Client: The target is an Hsp20/alpha crystallin family protein: MEIERRILKATWGYNGNLEPLYEVEDEDDEILVTFDLPCVRKEDVEINTTKDTVEVIAKMSNAVCWERWGVVQKEISFQSFRRQIRLPEPVEPGKAHASLKNGILRITLPKTKRKVLISIE

The starting minibinder is: RREFFLSDDDEQLRFIQLLAYLLLLYYQARSNDDVSDAELEARFRRILRQLRAVLRGSRFRGRRFRIIFKSPDVLIVKIGDYSYIFRLEDQ

This is the structural model for those sequences.
Amino acid sequence: MEIERRILKATWGYNGNLEPLYEVEDEDDEILVTFDLPCVRKEDVEINTTKDTVEVIAKMSNAVCWERWGVVQKEISFQSFRRQIRLPEPVEPGKAHASLKNGILRITLPKTKRKVLISIE
Amino acid sequence: RREFFLSDDDEQLRFIQLLAYLLLLYYQARSNDDVSDAELEARFRRILRQLRAVLRGSRFRGRRFRIIFKSPDVLIVKIGDYSYIFRLEDQ
């Protein structure tokens, strides 16, 4: 298999998105999710949260083009960040908040309070 | 045109992604004075650690690997006889 074909296939399989580096901190009452999104403006970030997932989609200010030395090909480029992660505990999506500073997106997700099951004897 | 130096498609993609990441972070660092040196160092170190992990698991383990920031928007990567260019373009 030709190496160029393999590289193009792998890149297109991700729709030209970069998967951002992330950290998840599981605190007592909340989950803190941090994404490293260099060259991303606040207005170009979309955050989608469910009770057990967080997805970030962020358009870059500048696309990154990959090419071989001496050959210019624009068939492989990265134009946005995208990543979805599963949360370790259920959260309250409606109470989530986020900030972006110097390319670091911090999302705070308050945990869902655990229901108390009462048995009837 | 040249042989791919990583062992599978996911490692190849991750390697390319990490290099693109380095260029984006470098460009931001050159464009913005507000980020502390400690924060920048930590972010670069995380990317480089993952990049080294990808290379360690490949058939190119132990090969000379050079990253050259030619300009704020151009990164050149040399592994053995191979050279790859990553470039930022306006959107």

Consultant: Every structure and every effect on binding here is a computer prediction, not a measurement.

Client: What do the binder substitutions Y21H, D33G and Y84M do?

Consultant: This variant outperforms the start in silico and becomes the best design so far. In the first helix, His21 gives up tyrosine's hydrogen bonds to the target backbone but bonds to the side chain of target Asp36, which may suit a compact polar ring. Met84 keeps the contact with target Trp66, and Gly33 makes none. No single substitution can be credited.

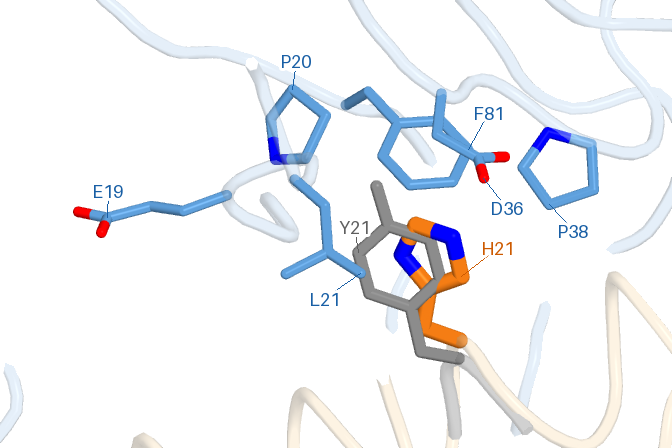
Y21H beside target Leu21, Asp36, Pro38 and Phe81, with the old side chain gray, the new orange and the target blue. The close-ups each come from a single predicted structure, whose polar contacts are dashed; the text counts only contacts that most of the models share.

Client: Building on that, what about D9E, H21W and E89R?

Consultant: They underperform in silico. Trp21 loses the hydrogen bond to target Asp36 and the contact with Phe81, perhaps through its bulk. Arg89's new salt bridges to target Glu67 and Glu75 do not rescue the variant.

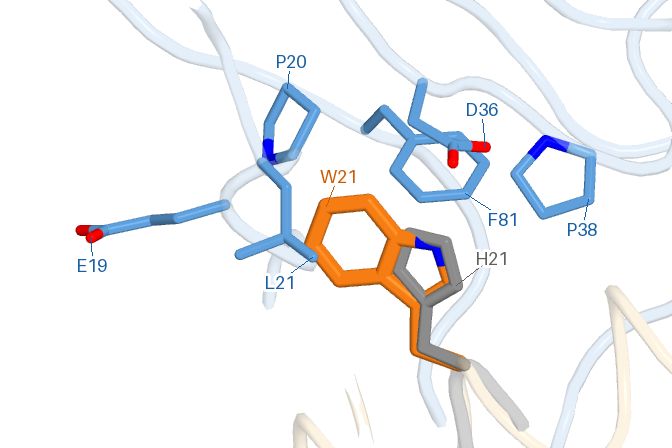
H21W among target Pro20, Asp36, Pro38 and Phe81.

Client: And F15Y, Q50M and D90N?

Consultant: The variant underperforms badly in silico, with a different binding pose. Asn90 loses aspartate's hydrogen bond to target Asn62, while Tyr15 and Met50 settle against target Ile7 and Leu21. With the binder repositioned, cause and consequence are hard to separate.

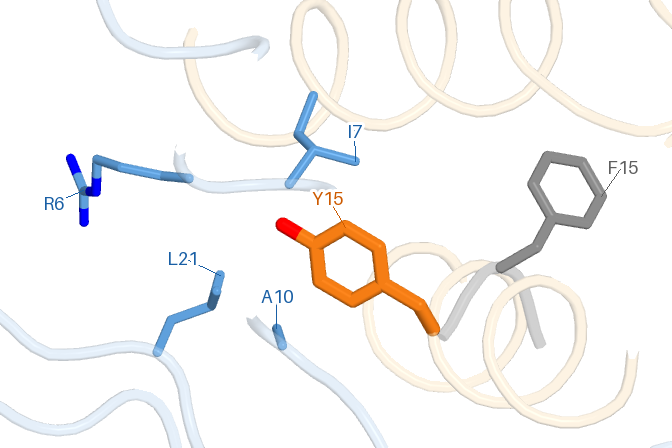
F15Y near target Arg6 and Ile7, with the old binder overlaid on the new pose.

Client: How do Q28I, Y82I and S83Y fare?

Consultant: In silico, they underperform. Ile28 still touches target Pro38 but cannot reproduce glutamine's hydrogen bonds to the backbone of Cys39 and Asn102. That loss plausibly outweighs the new contacts of Ile82 and Tyr83 with target Arg68 and Trp69.

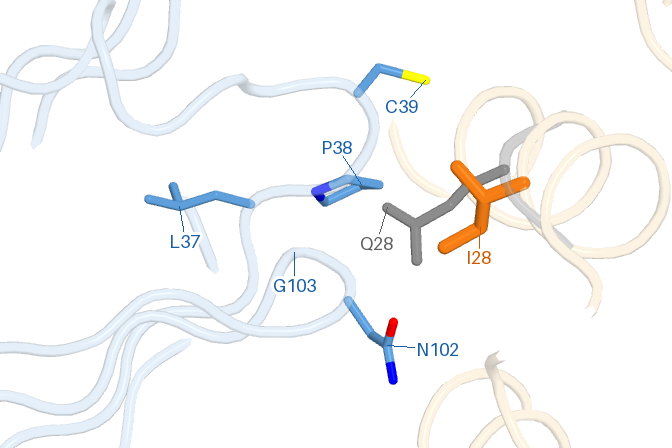
Q28I beside target Pro38, Cys39 and Asn102.

Client: What happens with Q12D, L25M and I47L?

Consultant: This set underperforms the best design so far in silico. Met25 and Leu47 keep their respective target partners, Pro38 and Leu21. However, Asp12 loses contact with target Trp12, and His21 no longer bonds to target Asp36, either of which could matter.

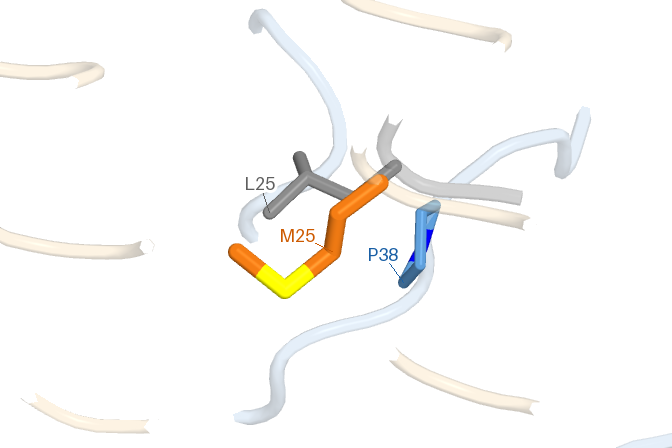
L25M against target Pro38.

Client: What about E39L, F60Y and I79E?

Consultant: They come out about level in silico, so are not kept. Position 39, in the second helix, only grazes target Ile104 before and after, and the other two have no lasting target contact.

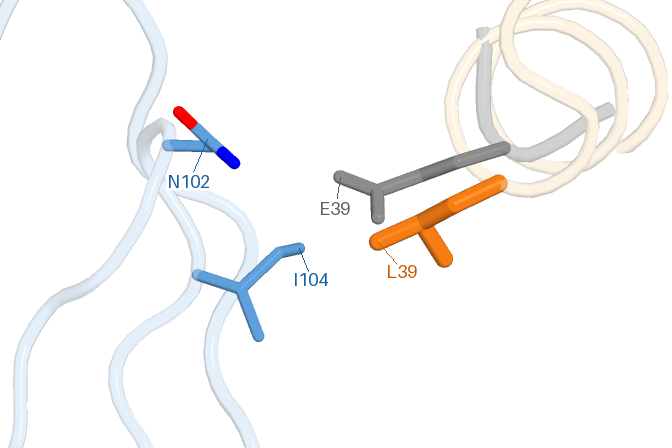
E39L near target Asn102 and Ile104.

Client: And R1V, E3Y and A20M?

Consultant: That combination underperforms in silico. Ala20, in the first helix, nestles against target Leu18, Val64 and Phe78. Methionine also reaches Cys65, Trp66 and Ile76, but the binder's Ile16 and Leu24 each lose a hydrophobic contact, suggesting crowding.

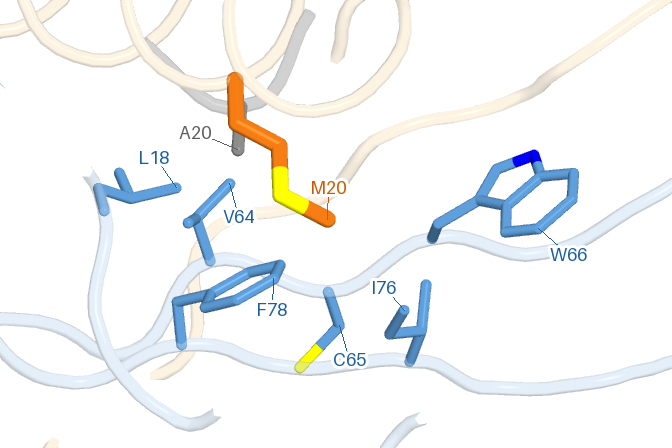
A20M among target Leu18, Val64, Trp66 and Phe78.

Client: What comes of F5L, F15I and R46Y?

Consultant: Performance in silico is essentially unchanged. Tyr46 stays against target Leu21 but drops arginine's contact with Glu23 and hydrogen bond to the Tyr22 backbone, so these seem dispensable. Positions 5 and 15 remain off the interface.

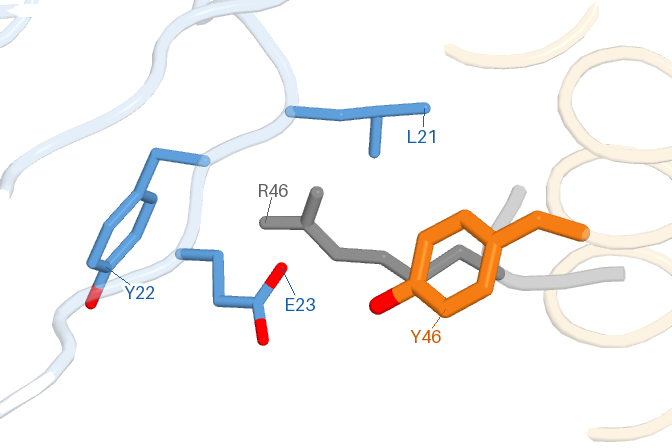
R46Y beside target Leu21, Tyr22 and Glu23.

Client: How about E3D, Y27F and I85R?

Consultant: They roughly match the best design so far in silico. Phe27 touches target Cys39 as tyrosine does. In the third strand, Arg85 keeps the backbone pairing with target Glu67 and adds a salt bridge, with no evident benefit.

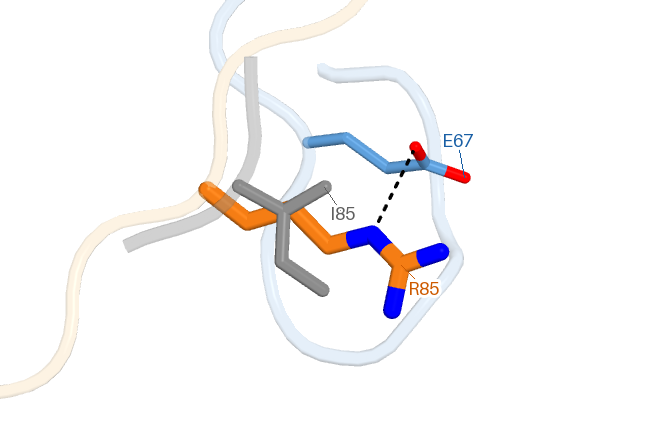
I85R next to target Glu67.

Client: And R1K, S83Q and I85L?

Consultant: The result is a near tie in silico. Gln83 and Leu85 both gain contact with target Trp69, and the backbone pairing with Glu67 persists. That pairing may matter more than the side chain at 85.

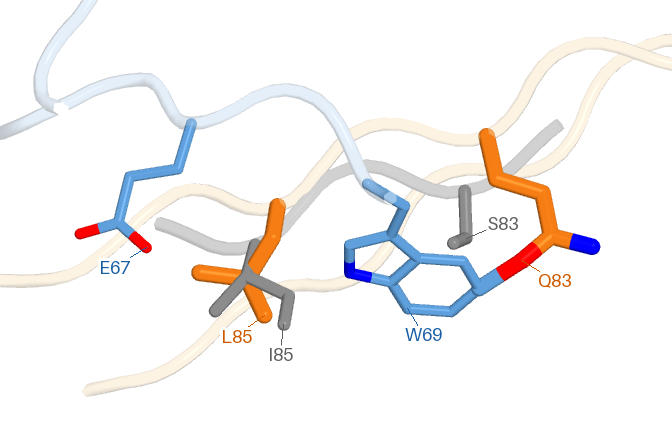
I85L and S83Q beside target Glu67 and Trp69.

Client: What do F4Y, A20D and D34A do?

Consultant: They underperform by a wide margin in silico, and the pose shifts. Asp20 loses target Val64 and puts a charge against Leu18 and Phe78. Shedding water from a carboxylate is costly, making this the likeliest cause.

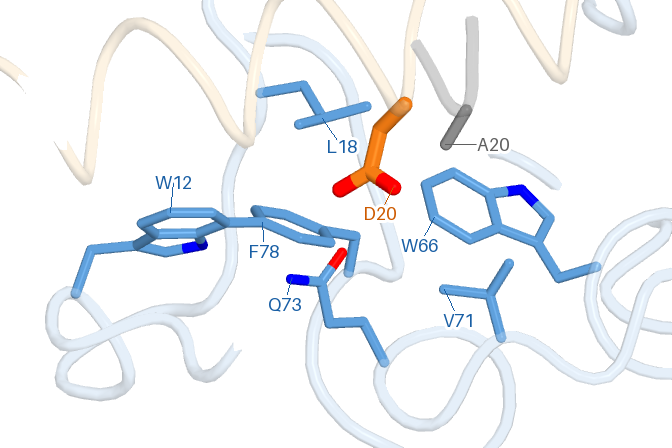
A20D near target Leu18 and Phe78, with the old binder overlaid on the new pose.

Client: What about R43K, Y82H and Q91N?

Consultant: In silico, this variant underperforms sharply. Lys43 keeps the salt bridge to target Asp36 but loses arginine's hydrogen bond to the Asn102 backbone. Asn91 gains hydrogen bonds around target Met60, Ser61 and Gln79, and His82 makes no contact, so the contacts poorly explain so large a drop.

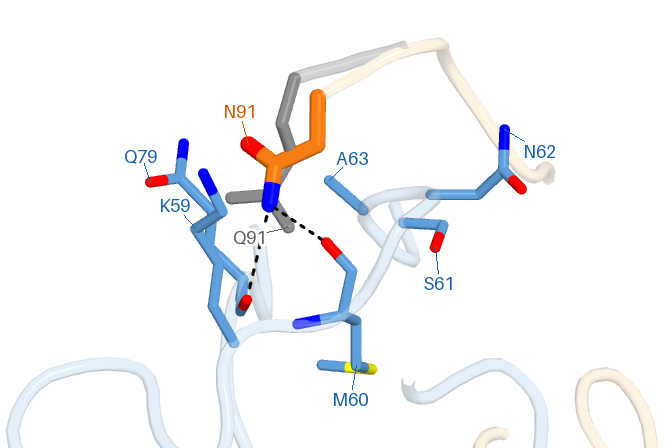
Q91N among target Met60, Ser61, Asn62 and Gln79.

Client: And V35I, Y82H and E89V?

Consultant: They underperform severely in silico. Beforehand, Val35 touches target Asn102 and Glu89 pairs with target Ala63, but the variant has no reliable pose for comparison. Y82H recurs from the previous variant, raising suspicion without isolating it.

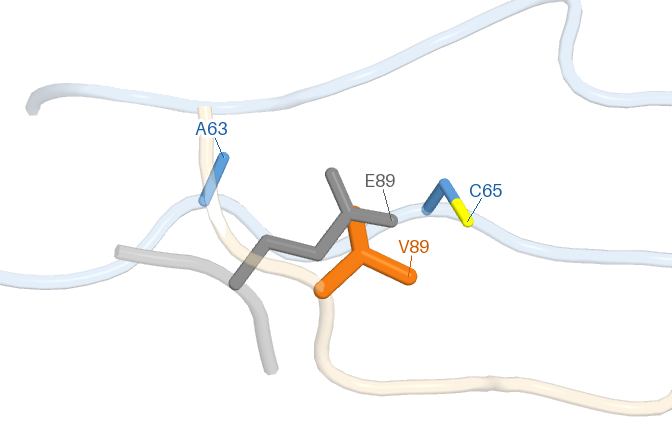
E89V with target Ala63 and Cys65.

Client: How do Q17K, L24A and E89V fare?

Consultant: This variant outperforms in silico and is carried forward as the best design so far. In the first helix, Lys17 keeps glutamine's hydrogen bond to the target Asn17 backbone and adds a salt bridge to Glu19. Val89, a good strand former, retains the pairing with target Ala63, so E89V is not always harmful. Ala24 gives up target Cys39, Met60, Val64 and Phe81, keeping only Pro38. The new charge pair may help, but the credit cannot be divided.

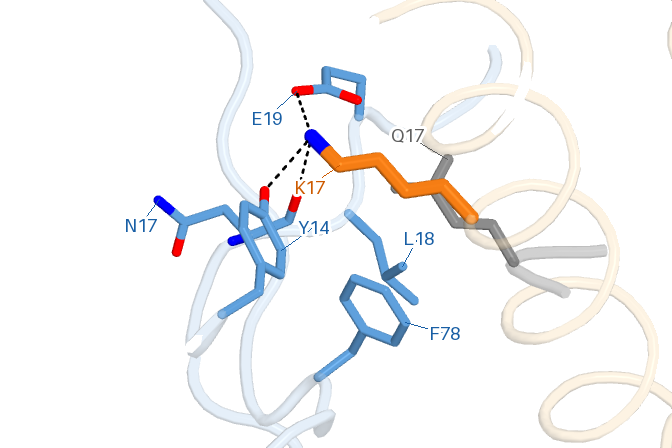
Q17K beside target Asn17, Leu18, Glu19 and Phe78.

Client: From there, what about E3D, S83P and L88V?

Consultant: They make little difference in silico. The shorter Val88 keeps target Asn62 but loses Val64, apparently tolerably. Pro83 merely brushes target Trp69, and Asp3 is away from the interface.

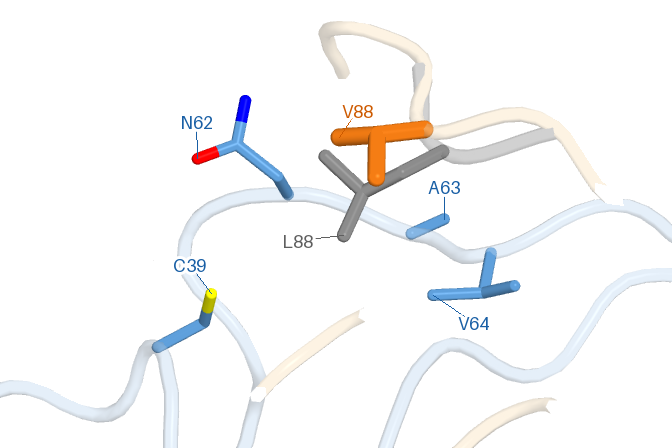
L88V near target Asn62 and Val64.

Client: And E39N, F86R and L88R?

Consultant: The variant underperforms heavily in silico, and the binder moves. In the third strand, Phe86 and Leu88 together cover target Asn62, Val64 and Trp66. The arginines lose those contacts, and Arg87's backbone pairing with target Cys65 breaks. This largely hydrophobic patch probably accommodates charges poorly.

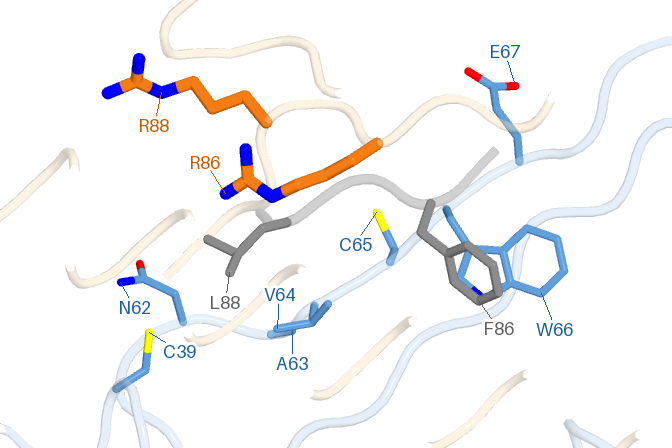
F86R and L88R along target Asn62, Val64, Cys65 and Trp66.

Client: What happens with R2S, F5Y and V89I?

Consultant: They hold about even in silico and are not adopted. Ile89 keeps the pairing with target Ala63 and also reaches Cys65, while Tyr5 finds target Ile3. Either branched side chain seems acceptable at 89.

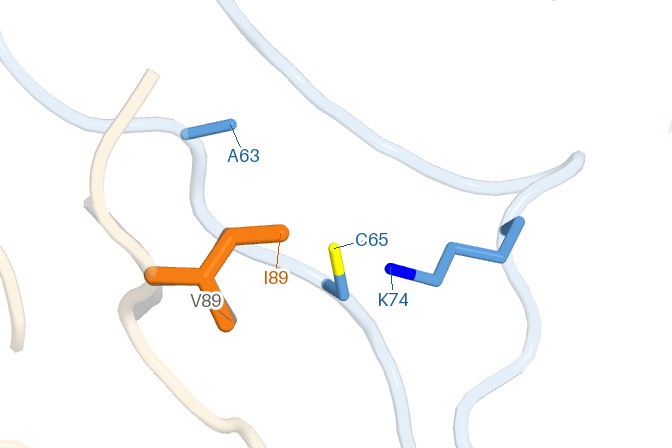
V89I beside target Ala63 and Cys65.

Client: How about A20Y, Q50M and I85H?

Consultant: These underperform greatly in silico, with a shifted pose. Tyr20 loses target Val64 and extends to Met60 and Asn62, while Lys17 loses its hydrogen bond to target Asn17. His85 preserves the strand pairing. Crowding at 20 is plausible, although Q50M also appears in an earlier variant that fares badly.

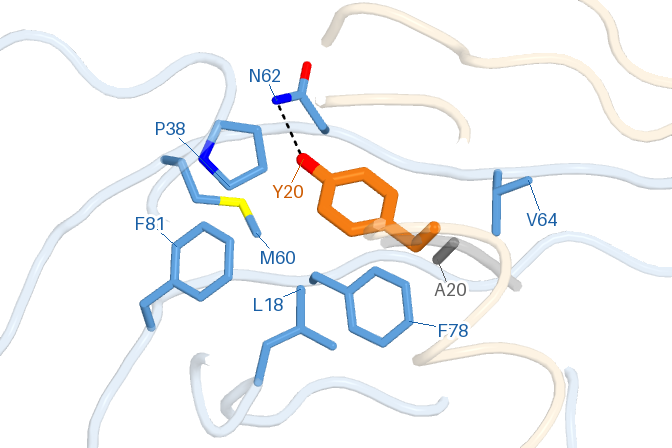
A20Y among target Leu18, Met60, Asn62 and Phe78.

Client: And E3K, D8E and K17E?

Consultant: They underperform in silico. Glu17 replaces the salt bridge to target Glu19 with a likely repulsion and loses the hydrogen bond to Asn17. Positions 3 and 8 hardly engage the target, so the charge reversal at 17 is the probable cause.

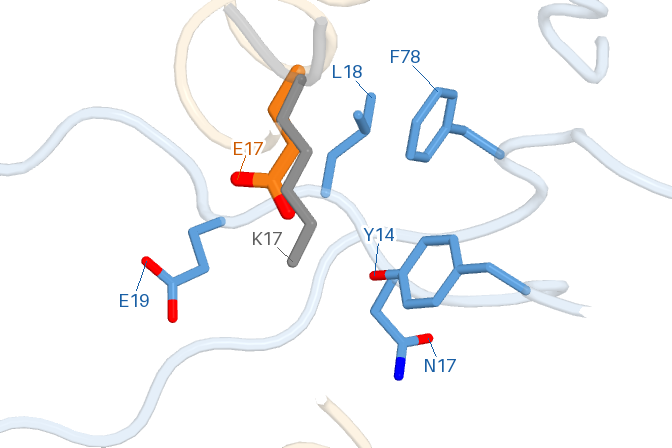
K17E beside target Asn17, Leu18, Glu19 and Phe78.

Client: Which design is best overall?

Consultant: The one carrying Q17K, Y21H, L24A, D33G, Y84M and E89V, which outperforms the start in silico and has a confidently predicted interface.

Its sequence is: RREFFLSDDDEQLRFIKLLAHLLALYYQARSNGDVSDAELEARFRRILRQLRAVLRGSRFRGRRFRIIFKSPDVLIVKIGDYSMIFRLVDQ

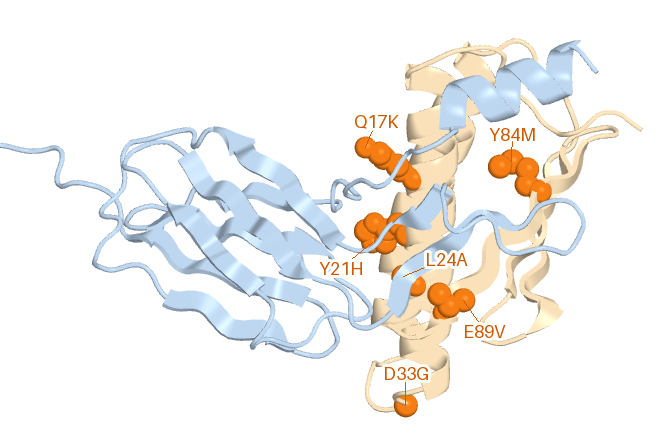
The final complex, with the target pale blue, the binder pale orange and the substituted side chains as orange spheres.

Client: What does this target want from a binder?

Consultant: The predictions favor a helix and a strand working together, though grouped substitutions leave individual roles inferred. In the binder's first helix, they favor lysine at 17 beside target Glu19, small alanine at 20 against Leu18, Val64 and Phe78, histidine at 21 for Asp36, and glutamine at 28 for the Cys39 and Asn102 backbone. Alanine suffices at 24. From the second helix, Arg43 links target Asp36 and Asn102.

In the binder's third strand, positions 85, 87 and 89 should pair their backbones with target Glu67, Cys65 and Ala63. Hydrophobic side chains at 86 and 88 cover target Val64 and its neighbors, and Asp90 bonds to target Asn62.

The predictions disfavor bulk or charge at 20, tryptophan at 21, an acid at 17 and arginines at 86 and 88, and they cast suspicion on Y82H and Q50M. Extra peripheral contacts bring little predicted gain.